# Side-chain changes in a nanobody against UPF0102 protein AMJ68_01540

The target is UPF0102 protein AMJ68_01540 from Pseudomonadota.

Target sequence: MPAKHLQSGREAEDHARRYLARRGLKLVTRNYRSPYGEIDLIMRERDMLVFVEVRFRQNTEFGLAAETVGPRKQARLRATAEHYLMNTKGASDKPCRFDVVALAGDPTNGSINWYPDAF

Starting nanobody, numbered sequentially along the chain: QVQLVESGGGLVQPGGSLRLSCVDSRSITNIALSNWYRQAPGKERELVAALTSRGITYYADSVKGRFTISRDNAKNTVYLQMRDLKPEDTAVYYCNLVIWGGKGPNPWGQGTQVTVSS

The two are predicted to dock like this:
């Protein structure tokens, strides 16, 4: 059902946000959209902007490949982050990186893996 | 160690042209944004022009139509072509690169002076 998929995605993103918050990151915005795509979370670690791709899979049989962001998705995420940097006051010179947070099984109680500077 | 070196500044009459260059010493890849900033005496540093890795440009309203930012990847150089220069363009111009996955502060050049005076 579409509503269940939306709820699982929101739950996974919120779980990722809380996980990163416990590790010292602060939320800047969620679901930032550009003509090129969408970034799930934009966080901040001191002066560093951290763009976060949250990936959720119910089937833990997928290995490292399921946690990898492919080249086309990477390009859309980078273009969207560049859009953010250019269109947000004071952001155009900030250090930045991409992180991946992968959740498996249950979006709120399953395993979670954080890959800083993933790509 | 990344170093950016600006050049091309100088004294020019109103209406004149200059081209600033910013050479990156390490042939950086993974550039998210290439920026030109300027700072006039007593003022805050301001973004003048920006260029994304995909070629999308931004210009401050005060320079739009007169300045052009570009990058030559073969020469590892970012340019700022300035035309129809005005006294209010007088400033130190700085280039800056935003690099994906950087471990520290993004690199900045030392600046090049542009003075527009009759």
């Amino acid at each position: 059902m579409p509503a269940k998929h939306l709820q699982s995605g929101r739950e996974a993103e919120d779980h990722a946000r809380r996980y990163l918050a416990r590790r010292g990151l602060k939320l800047v915005t969620r679901n930032y959209r550009s003509p090129y795509g969408e970034i799930d979370l934009i966080m901040r670690e001191r002066d560093m902007l951290v763009f976060v791709e949250v990936r959720f899979r119910q089937n833990t049989e997928f290995g490292l490949a399921a946690e990898t962001v492919g080249p086309r998705k990477q390009a859309r995420l980078r273009a969207t982050a560049e859009h953010y940097l250019m269109n947000t006051k004071g952001a155009s010179d900030k250090p930045c990186r991409f992180d991946v947070v992968a959740l498996a099984g249950d979006p709120t109680n399953g395993s979670i893996n954080w890959y800083p500077d993933a790509f | 160690q990344v170093q950016l070196v600006e050049s091309g500044g100088g004294l020019v009459q109103p209406g004149g042209s200059l081209r600033l260059s910013c050479v990156d010493s390490r042939s950086i890849t993974n550039i998210a944004l290439s920026n030109w900033y300027r700072q006039a005496p007593g003022k805050e540093r301001e973004l003048v022009a920006a260029l994304t890795s995909r070629g999308i440009t931004y210009y401050a309203d005060s320079v739009k139509g007169r300045f052009t930012i570009s990058r030559d990847n073969a020469k590892n150089t970012v340019y700022l072509q300035m035309r129809d220069l005005k006294p209010e363009d007088t400033a130190v111009y700085y280039c800056n690169l935003v690099i994906w996955g950087g471990k520290g502060p993004n690199p900045w050049g030392q600046g090049t002076q542009v003075t527009v005076s009759s």

All structures and outcomes here reflect how a structure prediction model sees the interface, and none is a laboratory measurement.

## G101L

G101L, in CDR3, underperforms the parent sequence in silico by a wide margin. The original glycine forms a backbone-to-backbone hydrogen bond with C96, in a target strand. With leucine, the nanobody cannot be placed with confidence. Lying this close to the strand may require glycine's small size or flexibility.

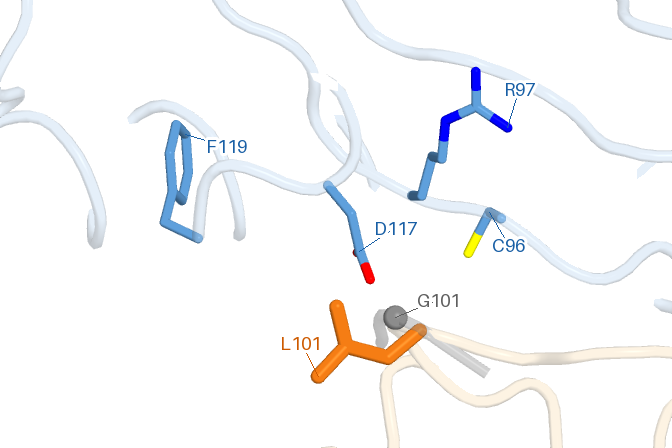
G101L beside target C96, R97, D117 and F119, with the old side chain gray, the new one orange and target residues blue. Only one of the repeated predictions is pictured each time, with dashes for its possible hydrogen bonds; the text counts only contacts that most of the models share.

## S53Y

In CDR2, S53Y underperforms in silico. Serine hydrogen-bonds to E82 on a target helix, whereas tyrosine only grazes it. Both carry a hydroxyl, but the longer side chain probably holds it too far out to reach the carboxylate.

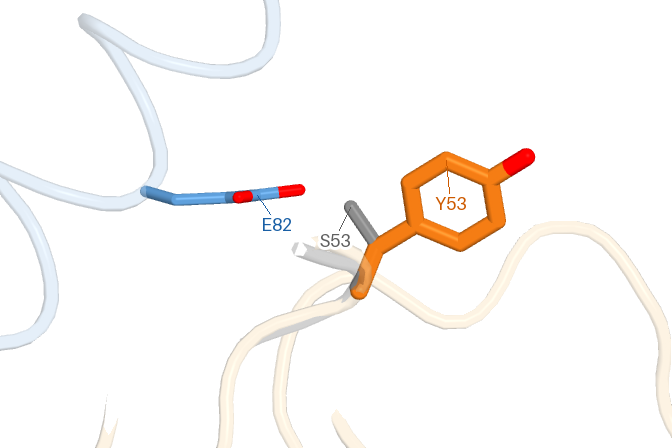
S53Y with target E82.

## A32I

The CDR1 change A32I severely underperforms in silico. Alanine lightly contacts target E82 and L85, and the isoleucine design has no reliable binding mode. The space beside the helix may be too tight for a branched side chain.

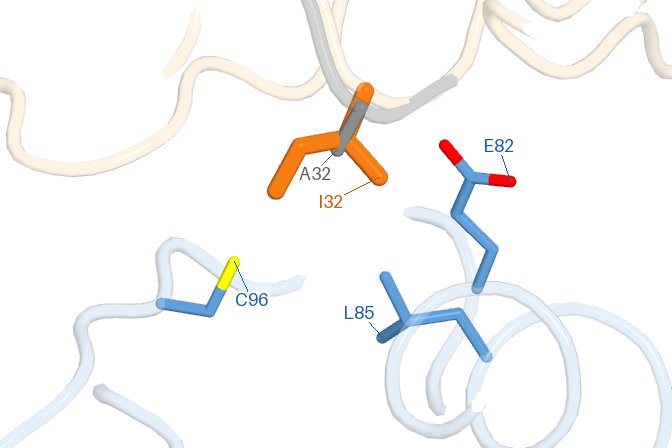
A32I with target E82, L85 and C96.

## G101E

With G101E, the design greatly underperforms in silico. The backbone bond to target C96 survives, while binder V98 shifts from target D93 to S92 and binder N106 gains contact with target P95. As with leucine, an added side chain seems to disturb the seating of CDR3.

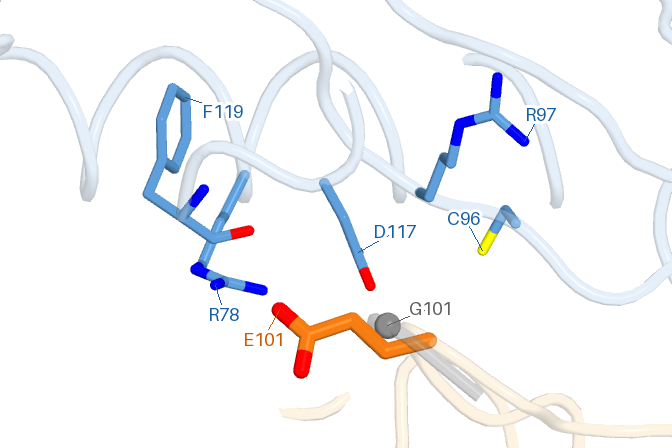
G101E with target R78, C96, R97, D117 and F119.

## R54H + W100V

R54H + W100V roughly matches the parent sequence in silico. In CDR2, arginine lies against target Y36 and A79; histidine keeps A79 and trades Y36 for packing and a hydrogen bond with E82. In CDR3, tryptophan spans target F51, R78, A81, C96 and F98, of which valine retains only F98. Binder Y37 also loses its packing against target D93. A gain may offset a loss, but the changes cannot be separated.

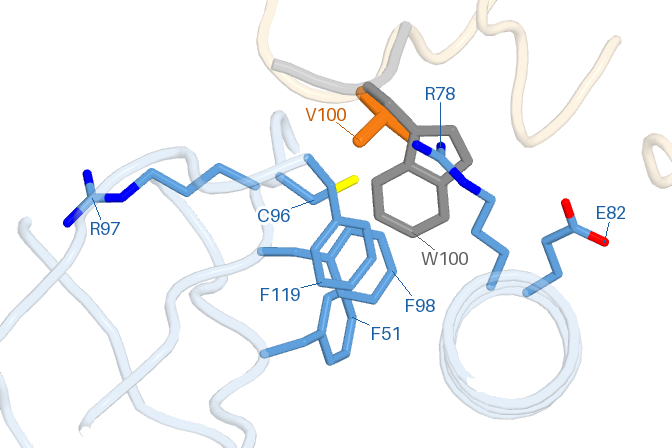
W100V with target F51, R78, E82, C96, R97, F98 and F119.

## I56D

I56D, in CDR2, outperforms the parent sequence in silico and is carried forward. Isoleucine only brushes target Y36 and M86, while aspartate hydrogen-bonds to Y36. A carboxylate is a good acceptor for a tyrosine hydroxyl, so the gain plausibly comes from replacing a loose nonpolar contact with a directed one.

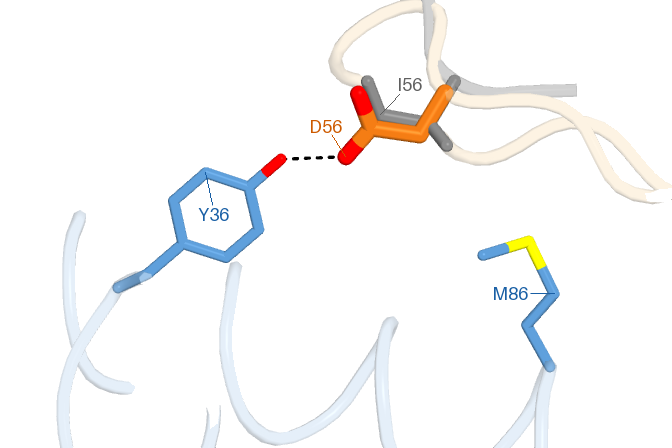
I56D with target Y36 and M86.

## N35Y

At the end of CDR1, N35Y markedly underperforms in silico. Asparagine makes only faint contact with target S92 in this parent sequence, and tyrosine presses against it. However, binder W100 loses contact with target R97, and binder N106 loses its hydrogen bond to the target K94 backbone. The ring may push CDR3 out of place.

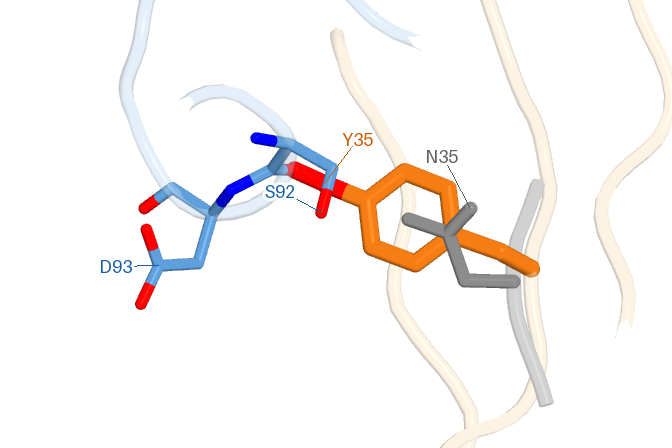
N35Y with target S92 and D93.

## R54L

The CDR2 change R54L outperforms in silico and joins I56D in the parent sequence. Arginine rests on target Y36 and A79 without forming a salt bridge, and leucine keeps only Y36. The contacts alone do not explain the gain, though a compact, uncharged side chain may cover the ring at less cost than a flexible, charged one.

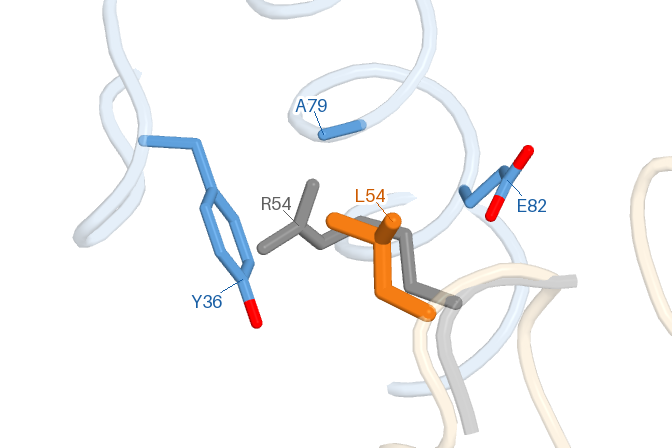
R54L with target Y36, A79 and E82.

## A32G

A32G underperforms the parent sequence in silico. Alanine skims target E82, L85 and C96, but glycine reaches only E82. Binder L33 and N35 lose their hold on target S92, and binder V98 moves from target D93 to L85. New hydrogen bonds, from binder Y37 to the target D93 backbone and binder W100 to target E82, do not compensate. Given the isoleucine result, alanine appears to be about the right size.

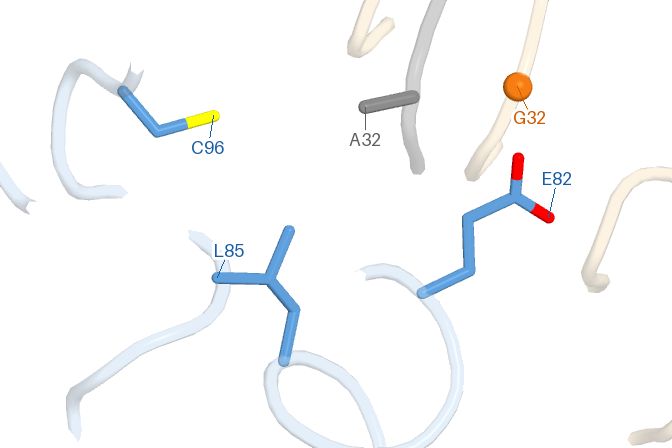
A32G with target E82, L85 and C96.

## T52I + G101A

Together, T52I + G101A underperform heavily in silico. In CDR2, isoleucine keeps threonine's contacts with target E82 and M86 and adds Y36. In CDR3, alanine preserves the backbone bond to target C96. However, binder N35 loses its hydrogen bond to target S92, and binder Y37 and V98 stop packing against target D93. V98 moves to target S92, as with G101E, which casts suspicion on G101A, but neither change is tested alone.

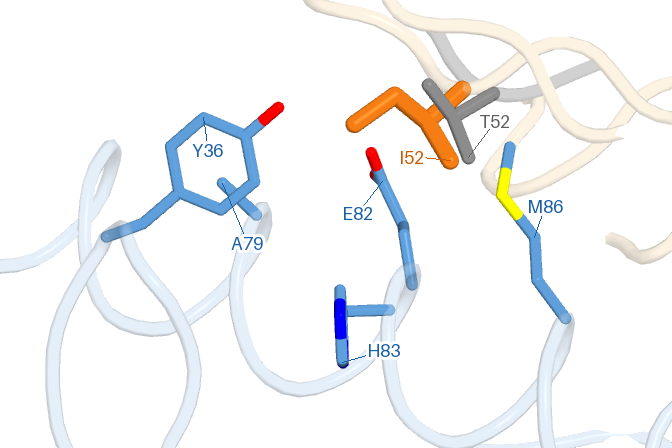
T52I with target Y36, A79, E82, H83 and M86.

## N30D + N35S

The CDR1 pair N30D + N35S outperforms in silico, and both changes enter the parent sequence. Binder N30 has no consistent partner, whereas aspartate forms a salt bridge with target R78. Binder N35 bonds to the target S92 backbone in the preceding parent sequence, and serine leaves only a light contact. Binder V98 and P105 gain packing against target K94 and P95, respectively, while binder N106 loses its bonds to the target D93 and K94 backbone. The salt bridge is a plausible contributor, but credit belongs to the pair.

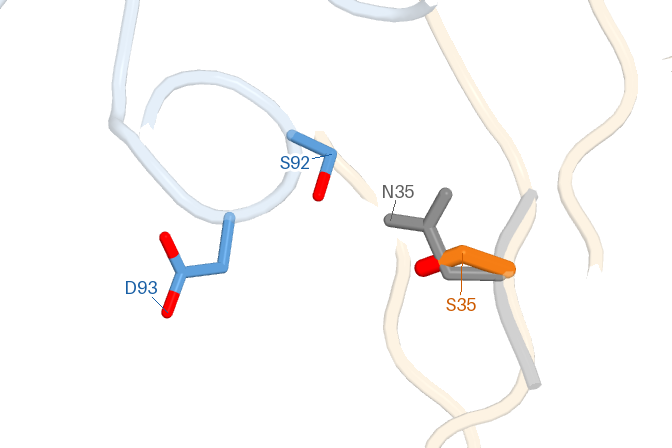
N35S with target S92 and D93.

## G104H

G104H, in CDR3, performs on a par with the parent sequence in silico and is not kept. Glycine and histidine both just reach target P95, suggesting that this position has spare room but little to engage.

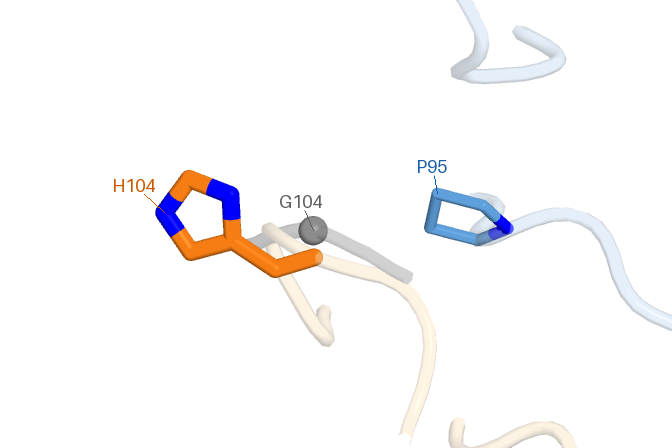
G104H with target P95.

## Y58E

For Y58E, in CDR2, in silico performance is about unchanged, so tyrosine stays. Both residues lie against target M86. Glutamate's methylene groups may supply enough nonpolar surface to stand in for the ring.

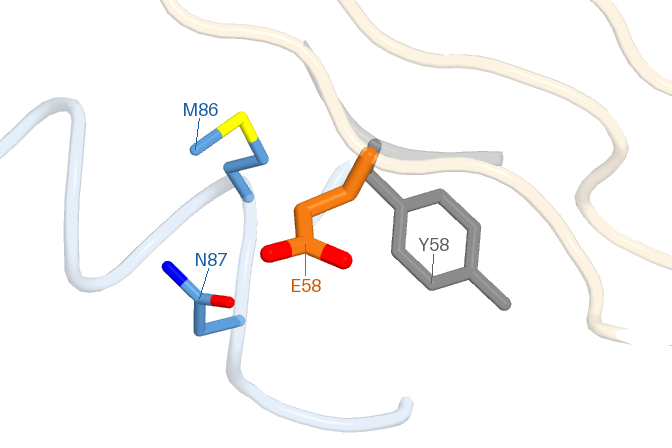
Y58E with target M86 and N87.

## I99F

The CDR3 change I99F is roughly neutral in silico and is not retained. Either residue makes only marginal contact with target C96, so the side chain probably points away. The backbone bond between binder G101 and target C96 disappears without a clear penalty, suggesting that this bond alone does not explain the preference for glycine.

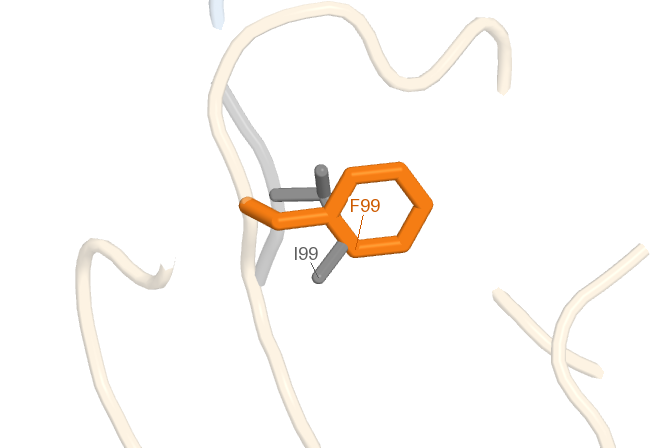
Close-up of I99F, with no target residue near enough to be drawn.

## P105E

P105E, also in CDR3, comes out about level in silico, and proline remains. Proline sits against target P95, while glutamate finds no lasting partner, and binder V98 loses contact with target K94. These contacts appear to contribute little.

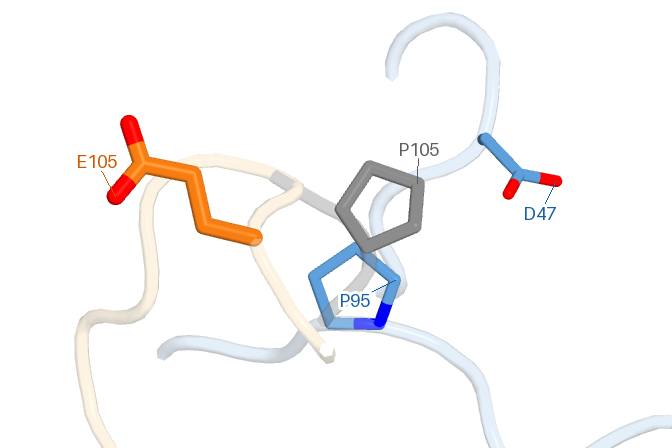
P105E with target D47 and P95.

## A32H

In silico, A32H underperforms by a large margin. Of alanine's light contacts with target E82, L85 and C96, histidine keeps only E82. Binder L33, A50 and L54 gain contacts along the target helix, but the salt bridge from binder D30 to target R78 breaks, and binder L33 and L47 leave target S92. The larger side chain probably shifts the whole nanobody.

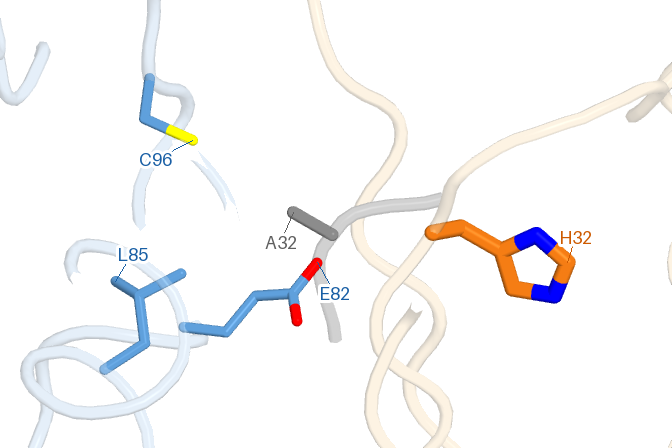
A32H with target E82, L85 and C96.

## The final design and what the target asks of a binder

The best design carries N30D + N35S + R54L + I56D. It greatly outperforms the starting nanobody in silico, and its interface is predicted with confidence.

Final sequence: QVQLVESGGGLVQPGGSLRLSCVDSRSITDIALSSWYRQAPGKERELVAALTSLGDTYYADSVKGRFTISRDNAKNTVYLQMRDLKPEDTAVYYCNLVIWGGKGPNPWGQGTQVTVSS

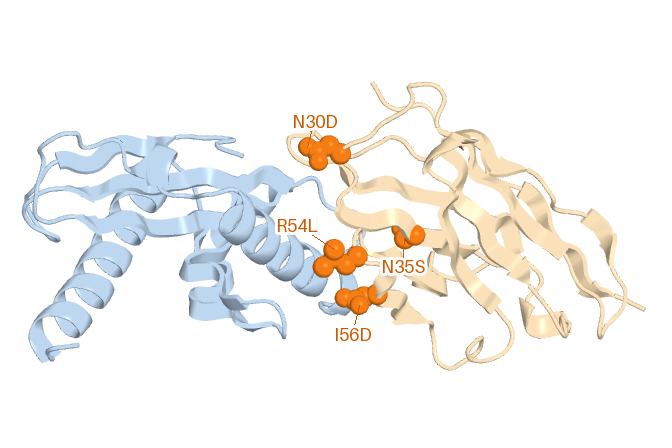
The whole final complex, with the target pale blue, the binder pale orange and side chains that differ from the start as orange spheres.

The predictions favor a binder that engages the target helix from R78 to M86, the nearby Y36, and the loop and strand from S92 to F98. Along the helix, they favor a short hydrogen-bonding side chain at binder S53 for target E82, with binder L33, T52 and Y58 covering target M86; glutamate can replace that tyrosine. Binder D30 supplies a negative charge for target R78, although its benefit is seen only together with N35S. Target Y36 is best served by nonpolar packing from binder L54 and a hydrogen-bond acceptor at binder D56.

On the other side, binder Y37, L47, V98 and W108 hold the target loop at S92 and D93. Binder W100 covers the largely hydrophobic patch around target F51 and F98, though valine is tolerated there alongside R54H.

Elsewhere, the predictions favor a close fit: alanine at binder position 32, a small polar residue at 35 and glycine at 101. They disfavor added bulk at those sites and at 53, as well as removal of the methyl group at 32. Binder positions 99, 104 and 105 accept the changes tried but gain nothing from them.